Client: The target is a type III toxin-antitoxin system ToxN/AbiQ family toxin from Coprococcus eutactus.

Target sequence: MTKNRLHLYRIDMKYIRELHKVCDHVPSVSPQLGKDNRHFIGIIVMVNSRMYAIPITRHDGKPQKRKTLHNNAGYTKVITETGRFVSGINFIDMIPVTEKQLLPMDDYSIRKNDSRLEKNRKRDLKFISDYVNEEDHSREIANKAITLYNQYISNEPFKIRKYCLPFNELEIVCDKYNKVTT

Starting minibinder: MSKERKERIEEEARKPKDFEKYVEFAKRLGEKGLIKYAIVNKDGDVYFEDMKDLEEIEKELKKVFGR

Co-folded model of the target and the binder:
């Protein structure tokens, strides 16, 4: 039986905005979106004790736009057994976090009075949660994240380095943010 | 055999359901090079990959959780 070791989190909007000041490629957030704001897979603890969360495609219950991007060292498609695209896991956009930045987990339980879009959103998020927690998938996700991170901090060139967020600069923001929010 | 020992370490670490202690434990193991990475969550689950030197890991377990 698969344990739910990875969770989908929404992240504190003030924190995301601080990261955005350093790099405008950081996935954006909006108070208007609320529960439709982007979710992140977490938490991966790297060898150097840094903790990361990995963004997925945003979900609002509308059909996902078809992605032509193939799986690679910085991206994983989440698809159904029939090949339907559900979400993308964007490793190149992973951000440093601690527990202080994570919002309470959403309730994916479908309720009778949920709107159609809310039911669709919950169904897709639940599917993604189950997908990432299959043993082989969780191992692949964690290994891709740490491999990308280790390649980045080594400063050796690699193909997708230029697409990664500036992890070391974002870590400085994370540290500063945590000092202020005691 | 070693798989069962690794599973027992993970089980013991998650018993208290204390997120701060899970994070502390994972950080200690990472800093000492005893794991490749960890996964932690706010429900108190923890998973460690590539555990090295299980005796030393068990010593750290006792230090963090008092067992």
């Amino acid at each position: 039986m698969t344990k739910n070791r990875l969770h989908l989190y929404r992240i504190d909007m003030k924190y995301i905005r601080e990261l955005h000041k350093v790099c405008d490629h950081v996935p954006s957030v909006s108070p208007q979106l609320g529960k439709d704001n982007r979710h992140f897979i977490g938490i991966i603890v790297m060898v150097n004790s840094r903790m990361y969360a990995i963004p997925i495609t945003r979900h609002d219950g509308k059909p996902q736009k078809r992605k032509t991007l193939h799986n690679n060292a910085g991206y994983t498609k989440v698809i159904t057994e029939t090949g339907r695209f559900v979400s993308g896991i964007n490793f190149i956009d992973m951000i440093p976090v601690t527990e202080k930045q994570l919002l309470p987990m959403d309730d994916y339980s479908i309720r009778k009075n949920d709107s159609r879009l809310e039911k669709n959103r919950k169904r897709d998020l639940k599917f993604i949660s189950d997908y990432v927690n299959e043993e082989d998938h969780s191992r692949e996700i964690a290994n891709k994240a740490i491999t990308l991170y280790n390649q980045y901090i080594s400063n050796e060139p690699f193909k997708i380095r230029k697409y990664c967020l500036p992890f070391n600069e974002l870590e400085i923001v994370c540290d500063k943010y945590n000092k202020v929010t005691t | 055999m070693s798989k069962e020992r690794k599973e027992r370490i993970e089980e013991e670490a998650r018993k208290p359901k204390d997120f701060e202690k899970y994070v502390e434990f994972a950080k200690r193991l990472g800093e000492k090079g005893l794991i490749k990475y960890a996964i932690v969550n706010k429900d108190g689950d923890v998973y460690f990959e590539d555990m090295k030197d299980l005796e030393e890991i068990e010593k750290e377990l006792k230090k963090v959780f008092g067992r």

Consultant: Every structure and binding effect discussed here is computed, and none is measured.

Client: What does E10Y+K36Q do to the binder?

Consultant: It is predicted to be neutral, so the starting design stays. In the first helix, Y10 gives up E10's salt bridge with target R5. In the first strand, K36 hydrogen-bonds to target N143 and rests against I146, whereas Q36 only grazes V47 and N143. Those contacts seem dispensable, unless the changes offset each other.

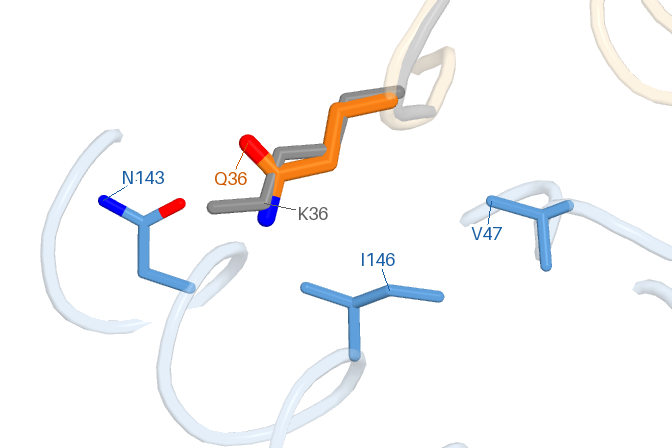
K36Q near target V47, N143 and I146, with the old side chain gray, the new one orange and target residues blue. Only one of the repeated predictions is pictured each time, with dashes for its possible hydrogen bonds; the discussion ignores those that don't recur across predictions.

Client: And Y47D, in the second strand?

Consultant: This candidate ranks worse and is dropped. Y47 lies against target R5, but with aspartate the binder has no reliable placement. Arginine can lie along an aromatic ring, and a short acid probably cannot replace that surface, despite its complementary charge.

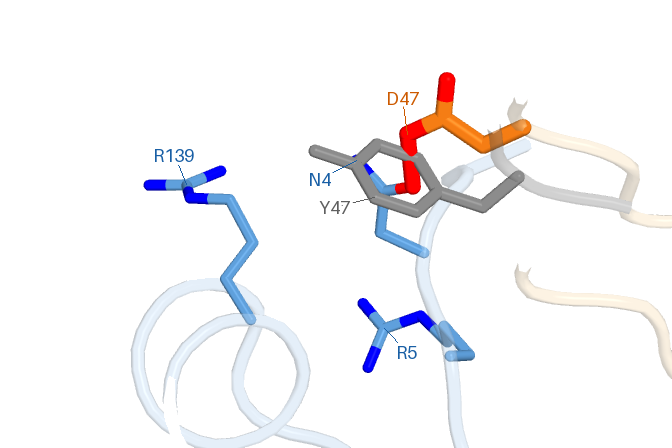
Y47D with target N4, R5 and R139.

Client: What about K42L, in the loop between the strands?

Consultant: It is predicted to bind better and becomes the best design so far. Leucine keeps the backbone hydrogen bond to target Y9 and the packing against Y9 and L102, and adds contact with E99. A nonpolar side chain plausibly suits this partly greasy patch, although binder I39 loses touch with target I44.

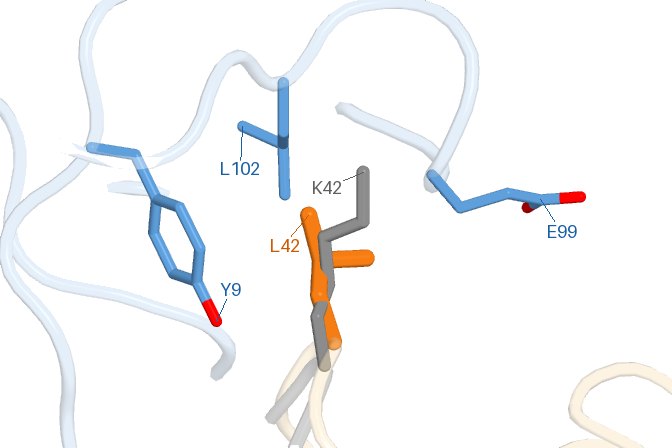
K42L with target Y9, E99 and L102.

Client: How does N41H+L42A fare?

Consultant: It is far inferior by the score and is discarded. N41, in the first strand, hydrogen-bonds to the backbone of target N4 and R5, while L42 covers the Y9 patch. Histidine may disrupt those bonds and alanine offers less surface, but the pose is too uncertain to separate the effects.

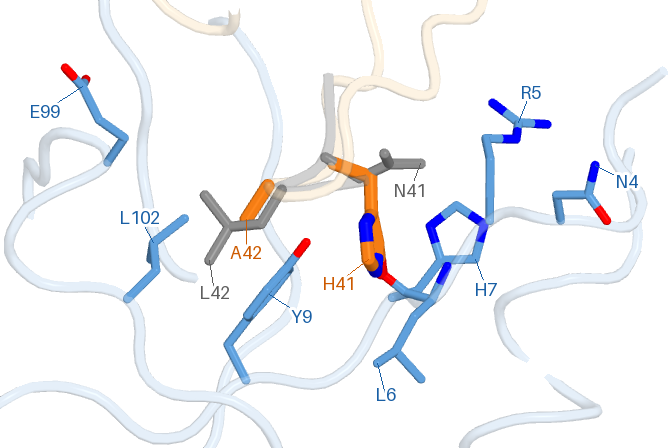
N41H+L42A with target N4, R5, L6, H7, Y9, E99 and L102.

Client: What happens with A26S+Y37H?

Consultant: The pair ranks far worse and is not kept. A26, in the second helix, brushes target V45, and Y37, in the first strand, lies against target A142 and I146. Both replacements put more polar groups beside nonpolar surfaces, which may explain why no dependable pose emerges. Either could be responsible.

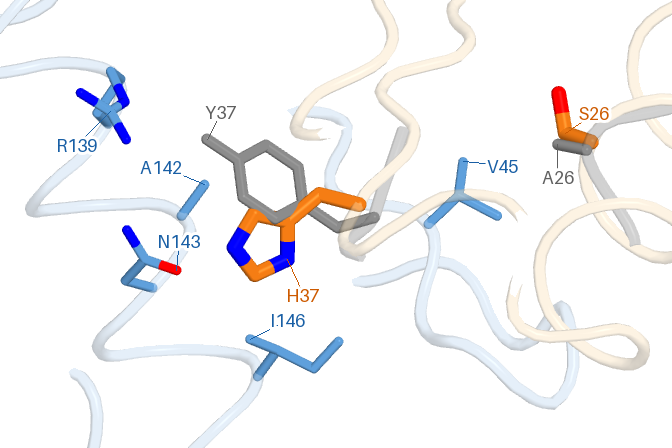
A26S+Y37H laid onto the earlier design's pose, with target V45, R139, A142, N143 and I146.

Client: And A38L, in the first strand?

Consultant: It outperforms the best design so far in silico and replaces it. Both residues pair backbone to backbone with target V45 and touch its side chain. Elsewhere, binder I39 regains target I44 and L42 reaches P104, while K27 loses target S49 and K36 its bond to N143. These mixed shifts do not clearly explain the gain.

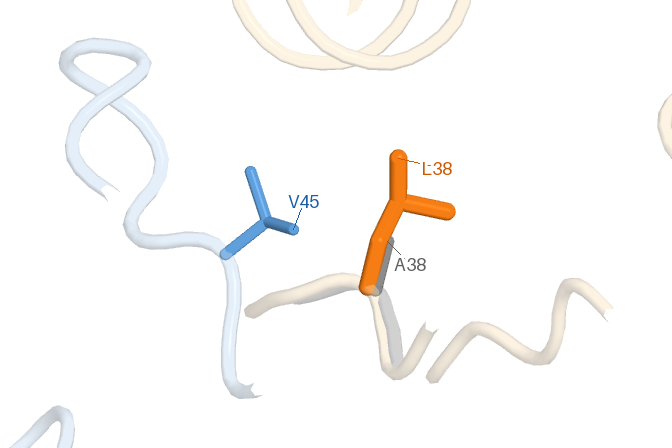
A38L with target V45.

Client: What does E31K+D43A do?

Consultant: It is predicted to bind far worse, so neither change stays. E31, in the second helix, has no lasting target contact, and loop residue D43 only skims target H7. The candidate's placement is uncertain, and those sparse contacts do not explain the drop.

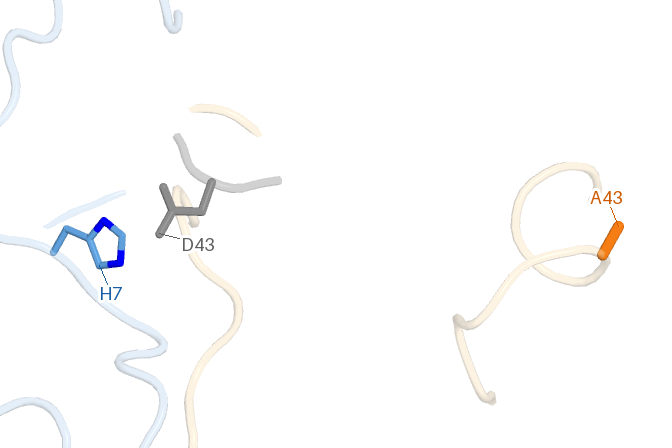
D43A laid onto the earlier design's pose, with target H7.

Client: How about Y22Q+L38A?

Consultant: This ranks better and is carried forward. Position 22, in the second helix, has no regular target contact with either residue, and the restored A38 still pairs with target V45. Binder F19, K27 and K36 regain target I43, S49 and N143, respectively, while the I44 and P104 contacts and N41's bond to target H7 disappear. Only Y22Q distinguishes this candidate from the lower-ranked K42L design, so glutamine appears to help indirectly.

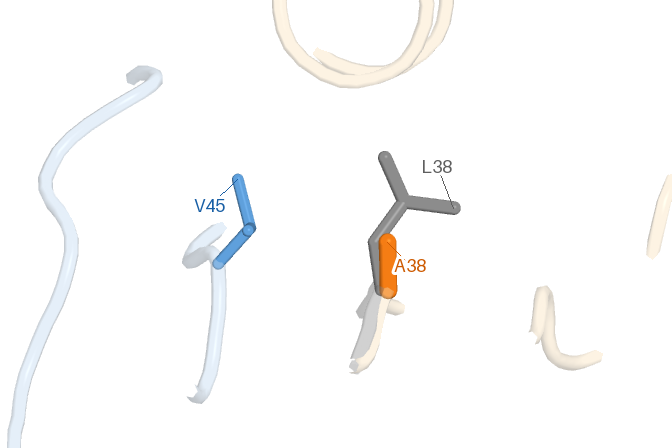
L38A with target V45.

Client: And E49K, in the second strand?

Consultant: It is predicted to be strongly deleterious and is rejected. E49 forms a salt bridge with target R139. Lysine puts a positive charge beside that arginine, probably turning attraction into repulsion.

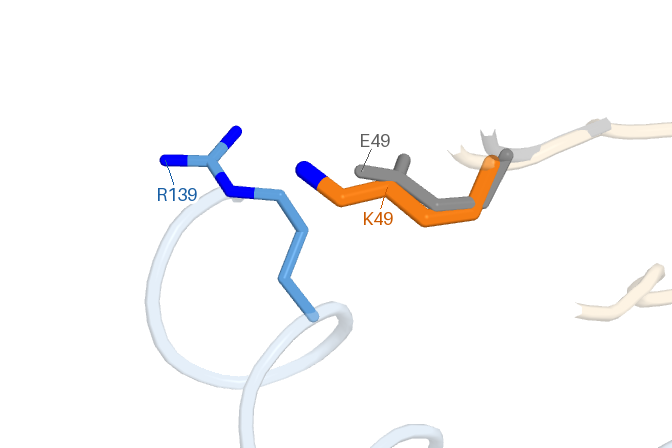
E49K with target R139.

Client: What about Y37Q+E49Q?

Consultant: It underperforms by a wide margin in silico, with no trustworthy pose, and is set aside. The binder loses both the ring lying against target A142, N143 and I146 and the charge paired with R139. Glutamine supplies neither, though each change's share is unknown.

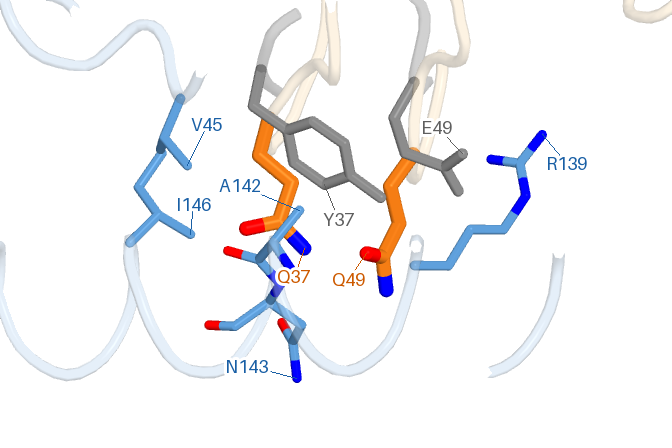
Y37Q+E49Q with target V45, R139, A142, N143 and I146.

Client: How does F19H+D50P compare?

Consultant: It is superior by the score and becomes the best design so far. In the second helix, H19 keeps F19's contact with target E99 but loses I43, and a polar ring may better suit the acidic neighbor. Position 50, in the second strand, stays out of regular contact, while binder N41 recovers its hydrogen bond to target H7. Neither change can take sole credit.

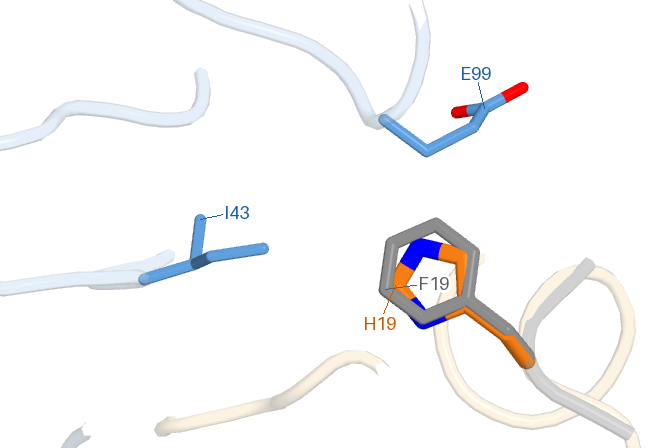
F19H with target I43 and E99.

Client: And I35M, in the loop before the first strand?

Consultant: It is predicted to be beneficial and is kept. Isoleucine grazes only target V47, whereas methionine brushes V45, M46 and V47. Its longer, flexible chain may follow this nonpolar stretch better, though the contacts remain light. Binder R14 also comes to rest against target K3.

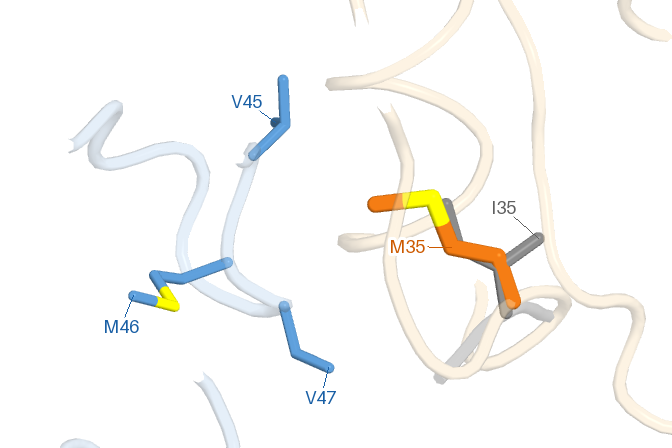
I35M with target V45, M46 and V47.

Client: What does D43A do alone?

Consultant: It ranks about the same and is not adopted. Contact with target H7 weakens, while binder I39 picks up target I44. The aspartate seems unnecessary, which points toward E31K in the earlier pair, although the background differs.

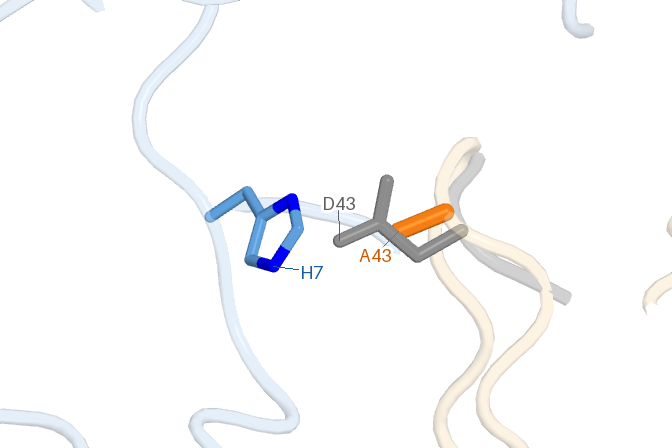
D43A with target H7.

Client: And N41H alone?

Consultant: That is predicted to bind far worse, so N41 stays. Histidine still touches and hydrogen-bonds to target H7, but loses the bonds to the N4 and R5 backbone. Binder L42 also loses its backbone bond to target Y9, and D43 its contact with H7. The ring probably cannot fit where asparagine's compact amide does, which could also account for the N41H+L42A result.

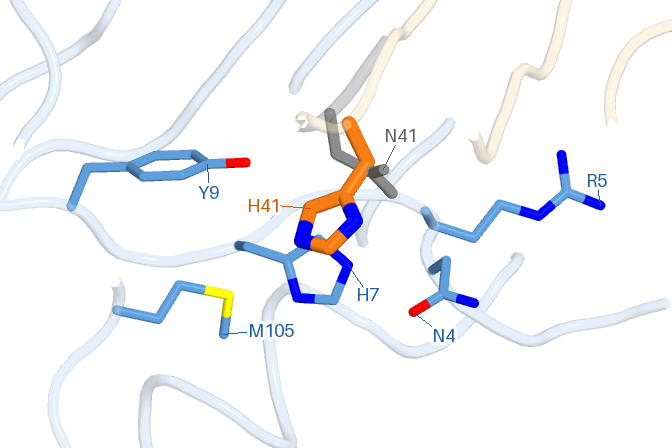
N41H with target N4, R5, H7, Y9 and M105.

Client: What about R14N+D43A?

Consultant: The pair ranks better and both changes stay. In the first helix, N14 gives up R14's contact with target K3, and A43 only skims target H7. Since D43A alone is neutral on the same design, R14N likely drives the gain, perhaps by removing a positive charge near K3.

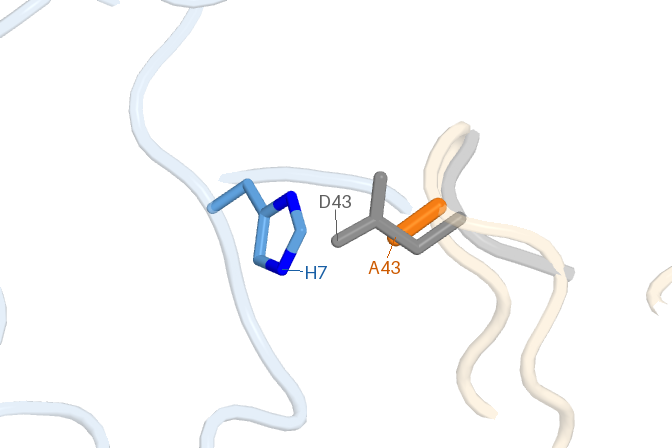
D43A with target H7.

Client: Which design is best overall?

Consultant: This last one, carrying R14N+F19H+Y22Q+I35M+K42L+D43A+D50P. It is predicted to bind far better than the start, with a confidently modelled interface.

Final sequence: MSKERKERIEEEANKPKDHEKQVEFAKRLGEKGLMKYAIVNLAGDVYFEPMKDLEEIEKELKKVFGR

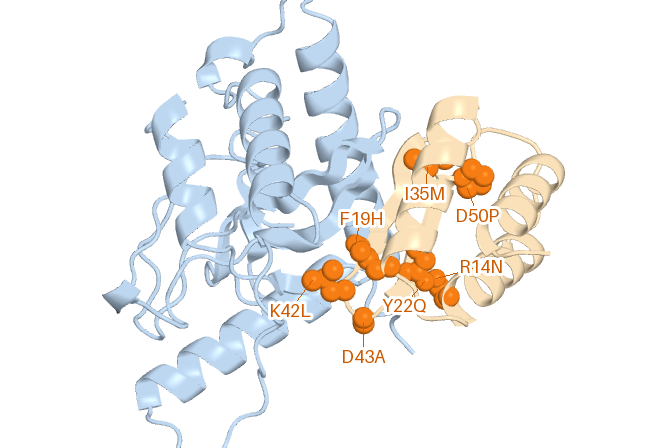
The final complex, with the target pale blue, the binder pale orange and side chains that differ from the start as orange spheres.

Client: So what does this target want from a binder?

Consultant: The predictions favor a strand that pairs with the target's backbone, binder A38 with V45 and V40 with I43, while I39 lies against target R5 and L6. Position 38 accepts alanine or leucine. They favor asparagine at 41 for bonding to the target's N4 and R5 backbone, leucine at 42 against Y9 and L102, and an aromatic ring at 47 against R5. Tyrosine at 37 covers target A142 and I146, though it is only ever replaced alongside another change.

From the second helix, H19, V23, A26 and K27 meet target E99, M51, V45 and S49, respectively. Flexible methionine is favored at 35, as is glutamate over lysine at 49, although its salt bridge is not a steady feature of the final model. The predictions argue against histidine at 41, aspartate at 47, and positive charge facing target R139 or, more tentatively, K3.